Side-chain preferences of a minibinder against a rhodanese-like protein

The starting design is a helical minibinder of 63 residues that lays its first helix against a rhodanese-like domain-containing protein from Burkholderiales.

Target sequence: MTRISAKEAQQLQAQGAVVVDTRTEKEFKAKRIRGAVLAAYMEKSLKDVAFNAAQDDFQAFDKVSLDKTKPVIFACNGAECWKSYKAAKVAAAKGFKSVYWLRGGLPEWDAGGLPTEGG

Starting design: GKSMSFEELAEEMSNQLDMMEMSNPKVKKEYAAFKKKNGDSKETVIMYMMLKFPELVKAALNQ

The predicted pose of the binder on its target:
């Protein structure tokens, strides 16, 4: 997976990449990256780079039914959130060809003045 | 077994190290000292990961 900035994420999204918001539905409804789709990552595994993905529930991502040949960007609540990291690793393991990680998440996007939705 | 470029390995190891530093203060302190001694480069990241977490490096190369 490739770590990207919010500015790079906006450029990729303008070219057809899908931003996947890995946060809760409540957080998504309150404020989100414009055009993002929700796929809540239900984290039960340890906060470890060798985490056991089988302990987590990411069925929400399967239900979004994204084309694995298209770029996908995972985002969360910032650099401390494990959900976007774990989601990106799971997507790569599922055969997604172009997996991007916006580690800065909504906070970096919002700090850059980029368009948001919700409220 | 894929052919992974140096840049791809460095990216993967950097991403893992960043998350480990956030979750483990001992790793953060160790890497800060390692970086100060060996430089702030992609080579330093891979060297540290090979010394401290060789199983993670091996797993990345076998993807």
């Amino acid at each position: 997976m490739t770590r990207i900035s919010a500015k790079e994420a906006q450029q990729l999204q303008a070219q057809g990449a899908v931003v996947v918001d890995t946060r809760t539905e409540k957080e998504f409804k309150a404020k989100r990256i414009r055009g993002a789709v929700l796929a809540a990552y239900m984290e039960k595994s340890l906060k470890d780079v060798a985490f056991n993905a089988a302990q987590d529930d990411f069925q929400a991502f399967d239900k979004v039914s994204l084309d694995k040949t298209k770029p996908v960007i995972f985002a969360c609540n910032g650099a401390e959130c494990w959900k976007s990291y774990k989601a990106a690793k799971v997507a790569a393991a599922k055969g997604f060809k172009s997996v991007y990680w916006l580690r800065g998440g909504l906070p970096e996007w919002d700090a850059g003045g980029l368009p948001t939705e919700g409220g | 077994g894929k052919s992974m470029s140096f840049e791809e390995l460095a990216e993967e190891m950097s991403n893992q190290l960043d998350m480990m530093e956030m979750s483990n203060p001992k790793v953060k302190k160790e890497y800060a000292a390692f970086k100060k001694k060996n430089g702030d480069s992609k080579e330093t990241v891979i060297m540290y990961m090979m010394l401290k977490f060789p199983e993670l490096v091996k797993a990345a190369l076998n993807q």

Target residues are always labelled as such; all others belong to the binder. Along helix 1, Glu11 hydrogen-bonds to the backbone of target Arg3, Glu12 forms a salt bridge with target Lys89, and Asp18 pairs with target Arg3 and Arg103. Met19 lies against target Trp82, Tyr85 and Trp101, flanked by Asn15 on target Trp101 and Met22 on target Glu80 and Trp82. Gln16, Met20 and, from helix 4, Leu56 gather around target Val49. All structures and changes in binding are computed predictions, unconfirmed by measurement.

1. Binding after Ser23 to Ala and Phe53 to His is predicted to be stronger. Position 23, on helix 1, only grazes target Lys47 and Trp82 with either side chain, and loop position 53 makes no lasting contact before or after. The contacts do not explain the gain, but both mutations are kept in the incumbent, the best design so far.

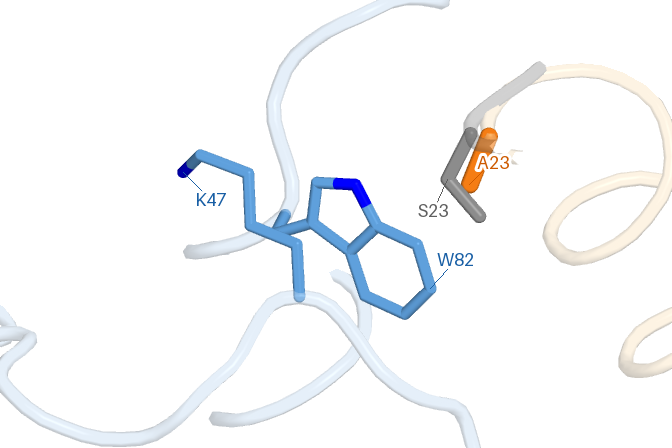
Ser23 to Ala beside target Lys47 and Trp82, with the old side chain gray, the new one orange and target residues blue. In every panel, a dashed line is a polar contact in that particular model; the discussion ignores those that don't recur across predictions.

2. Together, Gln16 to Asn, Met22 to Ile and Tyr48 to Phe push predicted binding upward. The shorter amide at 16 leaves target Val49 and hydrogen-bonds to target Tyr85 and Lys89. Ile22 retains target Glu80, while position 48, on helix 3, stays outside the interface. New hydrogen bonds also join Glu12 to the backbone of target Met1, and Ser14 and Asn15 to target Arg3. This richer polar network may explain the gain, and all three mutations are carried forward.

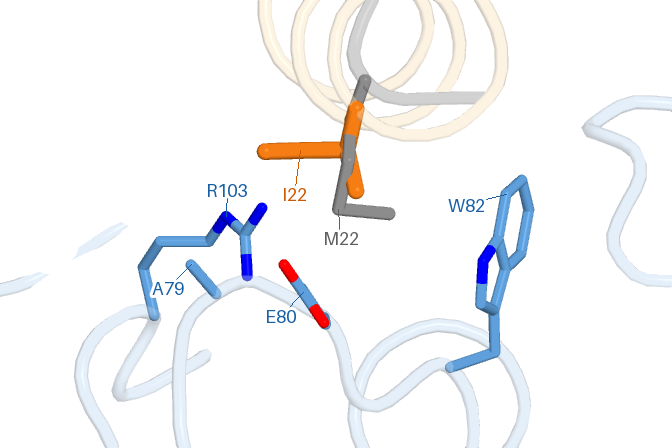
Met22 to Ile with target Ala79, Glu80, Trp82 and Arg103.

3. Glu11 to His, Glu12 to Tyr and Met20 to Ile give a much looser predicted binder than the incumbent. The variant cannot be placed reliably on the target. Losing the glutamates' bonds to target Met1, Arg3 and Lys89 is a plausible cause, although packing against target Val49 may also suffer.

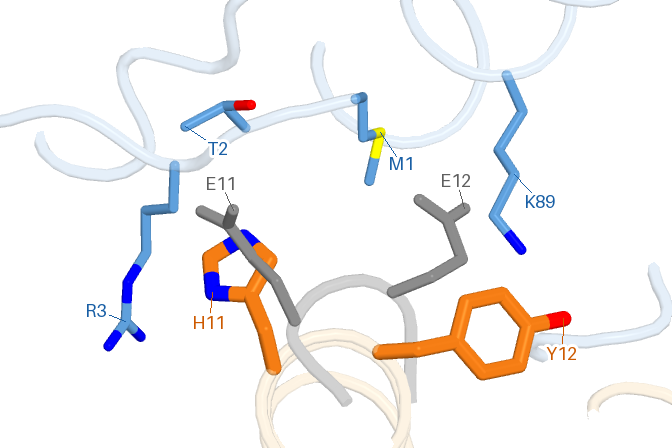
Glu11 to His and Glu12 to Tyr with target Met1, Thr2, Arg3 and Lys89.

4. With Glu11 to Asp, Glu12 to His and Leu56 to Tyr, modelled binding worsens sharply. Asp11 keeps the charge but loses target Thr2 and Arg3, suggesting that reach matters here. His12 merely brushes target Lys89, where there was a salt bridge, while Tyr56 still meets target Val49. The incumbent stays.

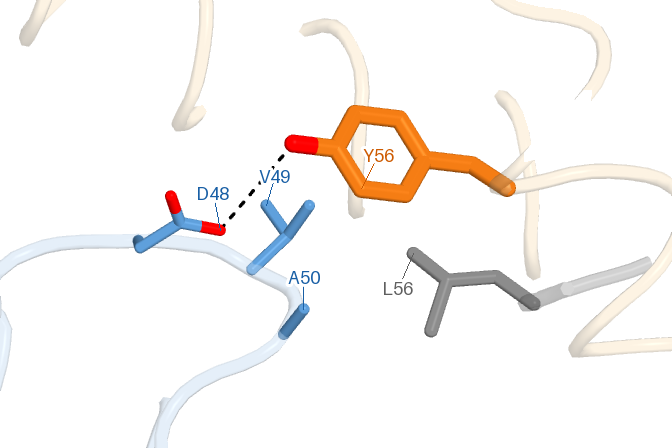
Leu56 to Tyr with target Asp48, Val49 and Ala50.

5. Binding after Glu11 to Ala, Asn16 to Pro and Asp18 to Ala is predicted to be far weaker. The alanines give up the bonds to target Arg3 and Arg103, and Pro16 rests on target Val49 instead of bonding to target Tyr85 and Lys89. Glu12 also loses its salt bridge. Proline, lacking a backbone NH, may further disturb the helix.

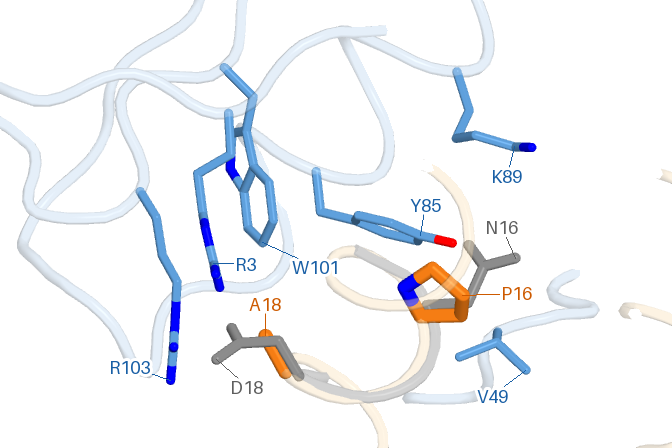
Asn16 to Pro and Asp18 to Ala with target Arg3, Val49, Tyr85, Lys89 and Arg103.

6. Asp18 to Lys, Ile22 to Met and Ala23 to Glu push computed binding steeply downward. No dependable arrangement of the complex emerges. Lysine brings a positive charge to the position that paired with target Arg3 and Arg103, so repulsion is a reasonable inference, though this step does not isolate it.

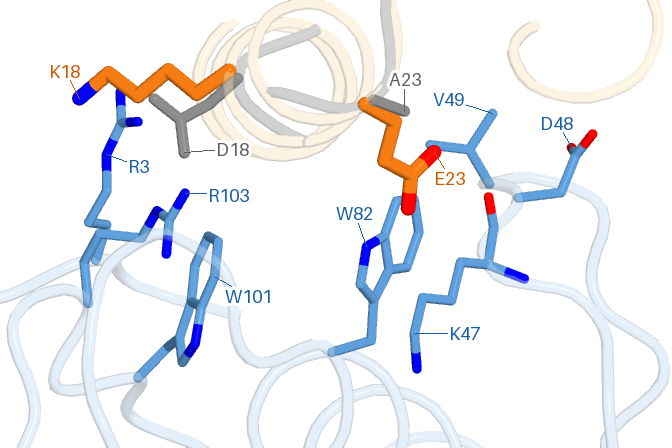
Ala23 to Glu and Asp18 to Lys, overlaid on the incumbent's pose, with target Arg3, Lys47, Trp82 and Arg103.

7. This step evaluates Glu12 to Asp, Met20 to Arg and Leu56 to Gln, and the result is expected to bind much more loosely. Asp12 preserves the salt bridge to target Lys89 but not the bond to target Met1. Arg20 still lies against target Val49, Gln56 disengages, and Ser14 and Asn15 lose hydrogen bonds. Polar side chains may be poor partners for the hydrophobic valine.

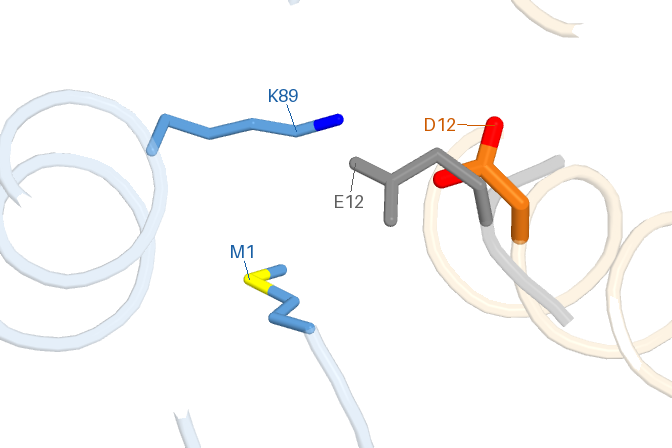
Glu12 to Asp with target Met1 and Lys89.

8. As a consequence of Glu12 to Asn, Asn15 to Ala and Met19 to Ser, predicted binding worsens greatly. The new contacts are uncertain because the binder finds no convincing placement. Serine is probably too small and polar to replace methionine against target Trp82, Tyr85 and Trp101, and the other mutations remove a charge and an amide that bonded to the target.

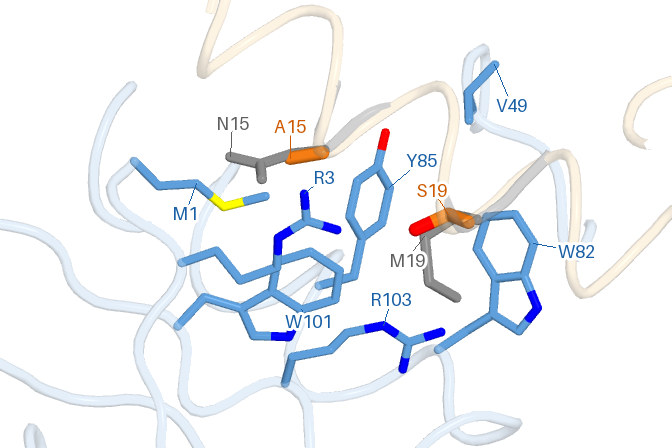
Met19 to Ser and Asn15 to Ala, overlaid on the incumbent's pose, with target Met1, Trp82, Tyr85 and Trp101.

9. Binding after Asn15 to Asp, Met19 to Phe and Leu56 to Lys is computed to be much weaker. Again the geometry is unreliable. A rigid ring may fit the target's aromatic patch less well than flexible methionine, but new charges beside target Trp101 and Val49 could equally be responsible.

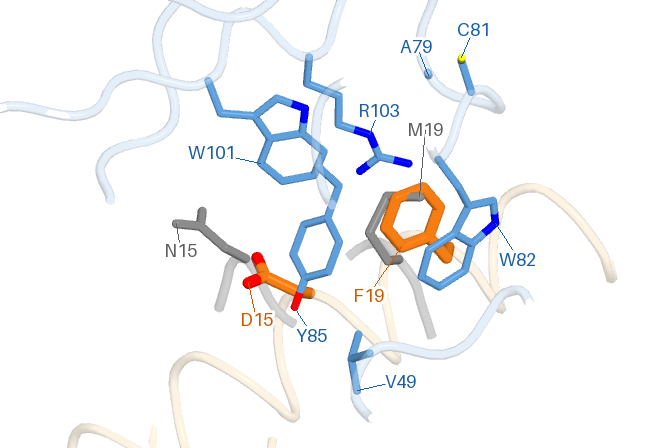
Met19 to Phe and Asn15 to Asp with target Trp82, Tyr85 and Trp101.

10. Ser3 to His, Asn24 to Asp and Lys58 to Ile move predicted binding upward. None of these positions, two in loops and the last on helix 4, holds a contact with the target before or after. Elsewhere, Ile22 gains packing against target Trp82, while Ser14 and Asn15 lose their hydrogen bonds to target Arg3. The contacts offer no clear explanation. All three mutations enter the incumbent.

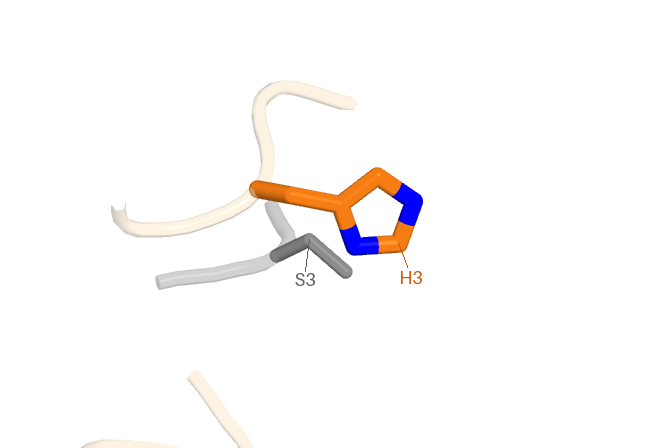
Ser3 to His, with no target residue near enough to draw.

11. Asn15 to Pro, Ile22 to Trp and Ala23 to Leu yield a far looser modelled binder than the incumbent. Pro15 touches target Met1 and Trp101 but loses the hydrogen bond to the former. Trp22 keeps only target Glu80, while Leu23 reaches target Lys47 and Trp82. Glu11 lets go and Glu12 loses its salt bridge, consistent with proline distorting the helix.

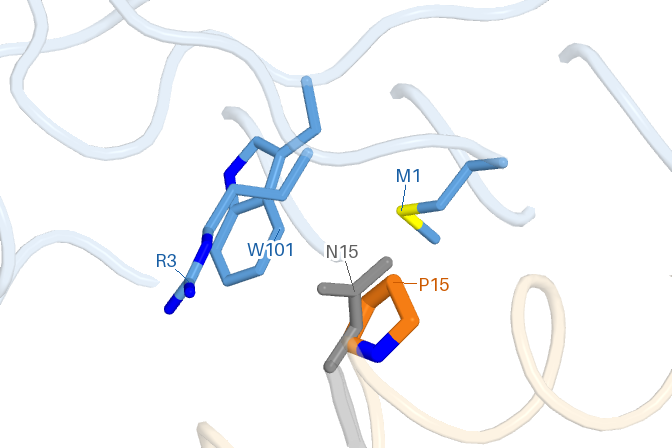
Asn15 to Pro with target Met1, Arg3 and Trp101.

12. With Ile22 to Val, Glu55 to Arg and Leu56 to Val, predicted binding worsens. Val22 loses target Trp82, Val56 only skims target Val49 and Ala50, and Arg55, on helix 4, gives up a marginal contact with target Ala50. Thinner hydrophobic packing may account for the decline, and the mutations are discarded.

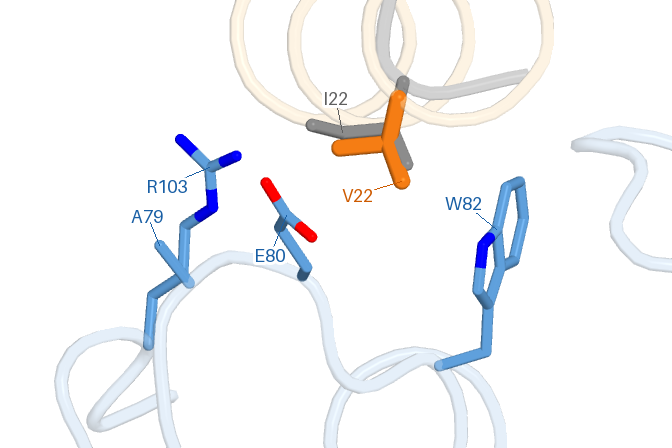
Ile22 to Val with target Ala79, Glu80, Trp82 and Arg103.

13. Binding after Asn16 to Gln and Ile22 to Met is expected to be far weaker. Gln16 returns to target Val49, abandoning target Tyr85 and Lys89, whereas Met22 keeps both of isoleucine's partners. Glu12 loses its backbone bond, and Ala23 and His53 lose their packing against target Trp82 and Val49, respectively. This partial reversal of step 2 suggests that the pair matters, without separating the two.

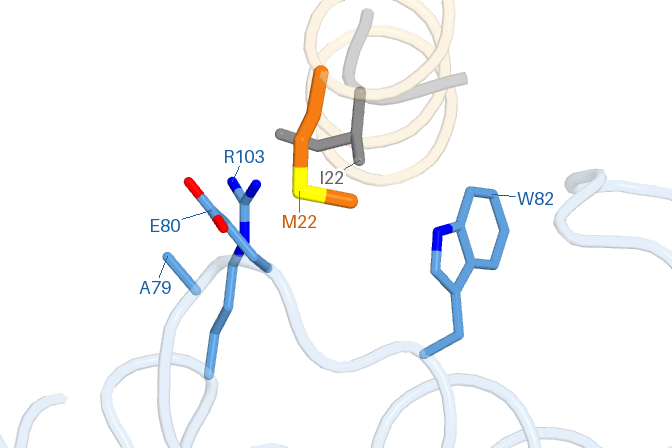
Ile22 to Met with target Ala79, Glu80, Trp82 and Arg103.

14. Glu12 to Tyr, Asp18 to Gln and Glu55 to Val drive computed binding far downward. Tyr12 leans on target Lys89 without a salt bridge, and Gln18 replaces the ion pairs to target Arg3 and Arg103 with hydrogen bonds and packing. Val55 makes no lasting contact, and His53 and Leu56 both leave target Val49. Any of these losses could contribute.

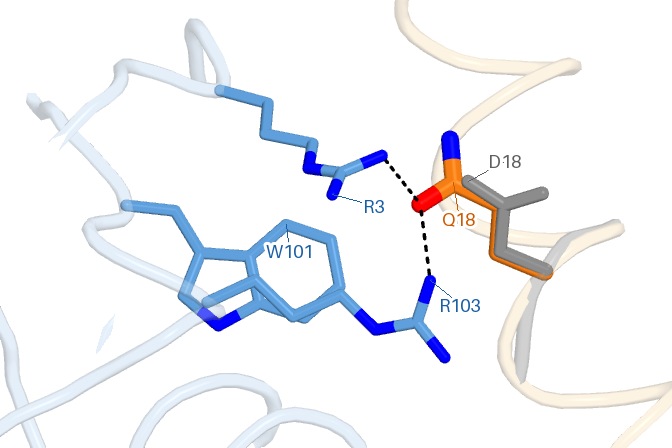
Asp18 to Gln with target Arg3, Trp101 and Arg103.

15. Under evaluation are Asn16 to Ile, Met19 to Phe and Gln63 to Val, and the predicted binder is much looser than the incumbent. It settles into no trustworthy position. Isoleucine's side chain cannot hydrogen-bond to target Tyr85 or Lys89, and phenylalanine may crowd the aromatic patch. The terminal Gln63 has only a glancing contact with target Ala92 to lose.

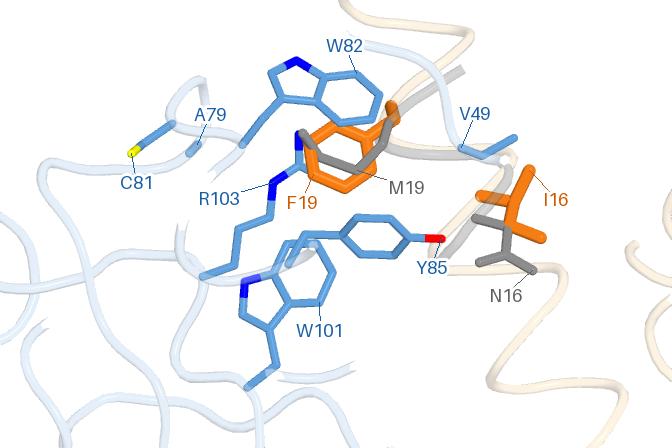
Met19 to Phe and Asn16 to Ile with target Val49, Trp82, Tyr85 and Trp101.

16. Following Glu11 to Tyr, Glu12 to Val and Asn15 to Trp, modelled binding worsens severely. Tyr11 scarcely reaches target Arg3, and Val12 disengages. Trp15 spreads over target Met1, Arg3 and Trp101, but Asn16, Asp18 and Ile22 each lose a partner. Added bulk apparently does not compensate for the lost polar bonds.

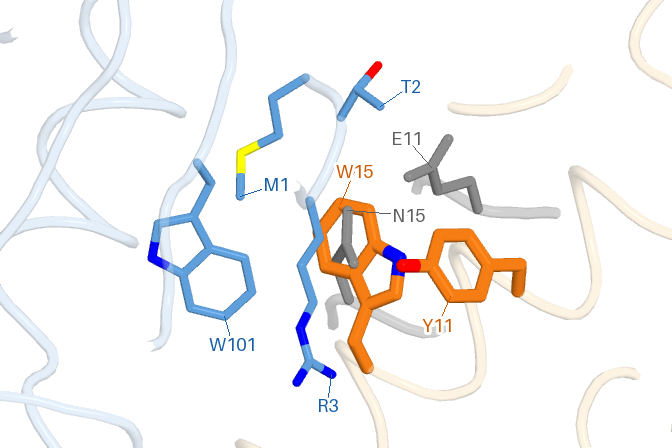
Asn15 to Trp and Glu11 to Tyr with target Met1, Thr2, Arg3 and Trp101.

17. Binding after Ala23 to Tyr, His53 to Tyr and Leu56 to Ala is predicted to be much weaker. Tyr23 keeps target Trp82 and adds target Lys47, and both Tyr53 and Ala56 still meet target Val49. Met20 gains target Asp48 and Trp82 as Ile22 loses the latter. With so much packing preserved, the contacts do not explain the size of the drop.

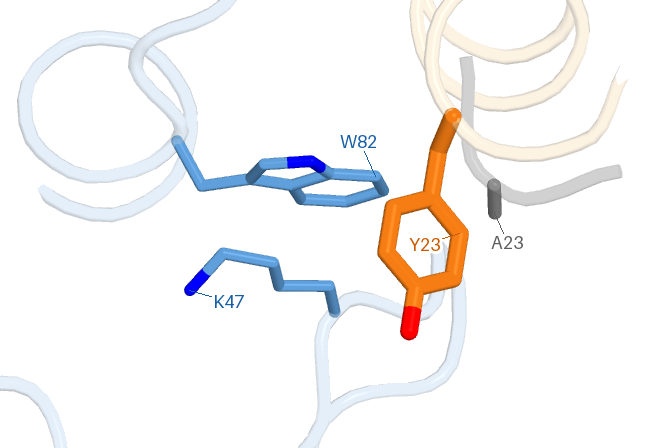
Ala23 to Tyr with target Lys47 and Trp82.

18. Asp18 to Asn, Ile22 to Val and Gln63 to Ile leave predicted binding about where it was. Asn18 loses both salt bridges but rests against target Arg103, while Asn15 regains a hydrogen bond to target Arg3, perhaps in compensation. Val22 here retains target Glu80 and Trp82, and Ile63 lies clear of the interface. The incumbent is retained.

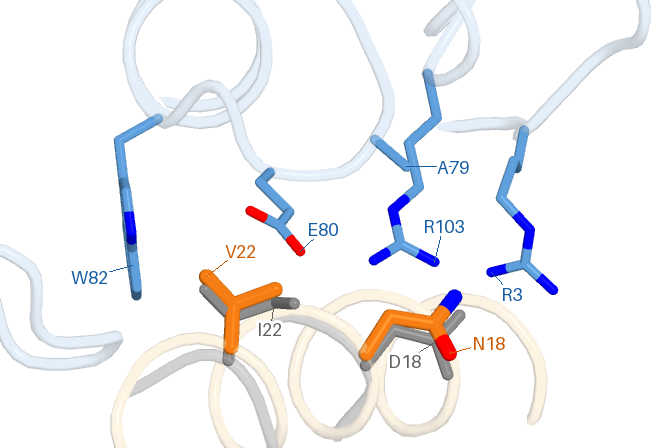
Ile22 to Val and Asp18 to Asn with target Arg3, Glu80, Trp82 and Arg103.

19. Glu11 to Tyr and Met20 to Arg produce a design expected to bind far more loosely than the incumbent. Its placement is too uncertain to assign contacts. Tyrosine probably cannot reproduce glutamate's bond to the backbone of target Arg3, and arginine brings charge to a position that faced target Val49.

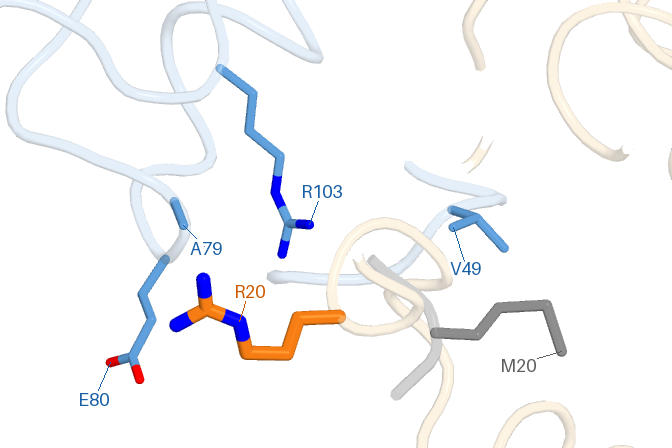
Met20 to Arg, overlaid on the incumbent's pose, with target Val49, Ala79, Glu80 and Arg103.

The best design is therefore that of step 10, carrying the mutations of steps 1, 2 and 10. It is predicted to bind far better than the start, and its interface is modelled with confidence.

Final design: GKHMSFEELAEEMSNNLDMMEIADPKVKKEYAAFKKKNGDSKETVIMFMMLKHPELVIAALNQ

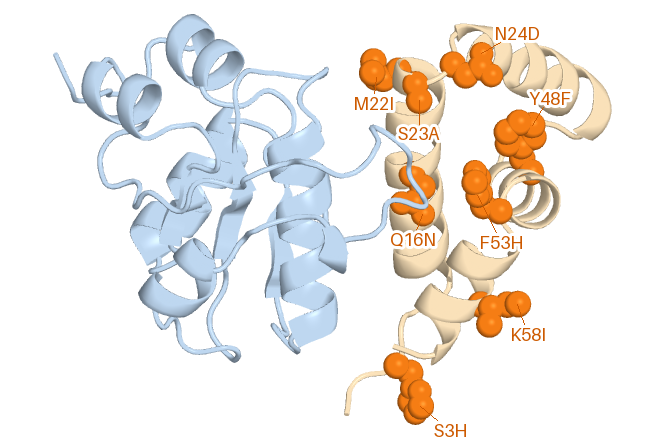
The final complex, with the target pale blue, the binder pale orange and side chains that differ from the start as orange spheres.

Because every step combines mutations, preferences at single positions remain inferences. The predictions favor an interface carried by helix 1, beginning with polar side chains of specific length: Glu11 for the backbone of target Arg3, Glu12 for target Met1 and Lys89, Asn15 for target Met1 and Trp101, and Asn16 for target Tyr85 and Lys89. Asp18 suits target Arg3 and Arg103, although a variant with neutral asparagine there fares about as well.

For packing, the predictions favor flexible Met19 against the target's aromatic patch, isoleucine or possibly valine at 22 against target Glu80 and Trp82, a small alanine at 23, and Met20, His53 and Leu56 around target Val49. They disfavor designs that replace Glu11 or Glu12, put proline in helix 1, face the target's arginines with lysine, exchange Met19 for serine or phenylalanine, enlarge position 23, or swap the hydrophobic side chains at 20 and 56 for charged ones.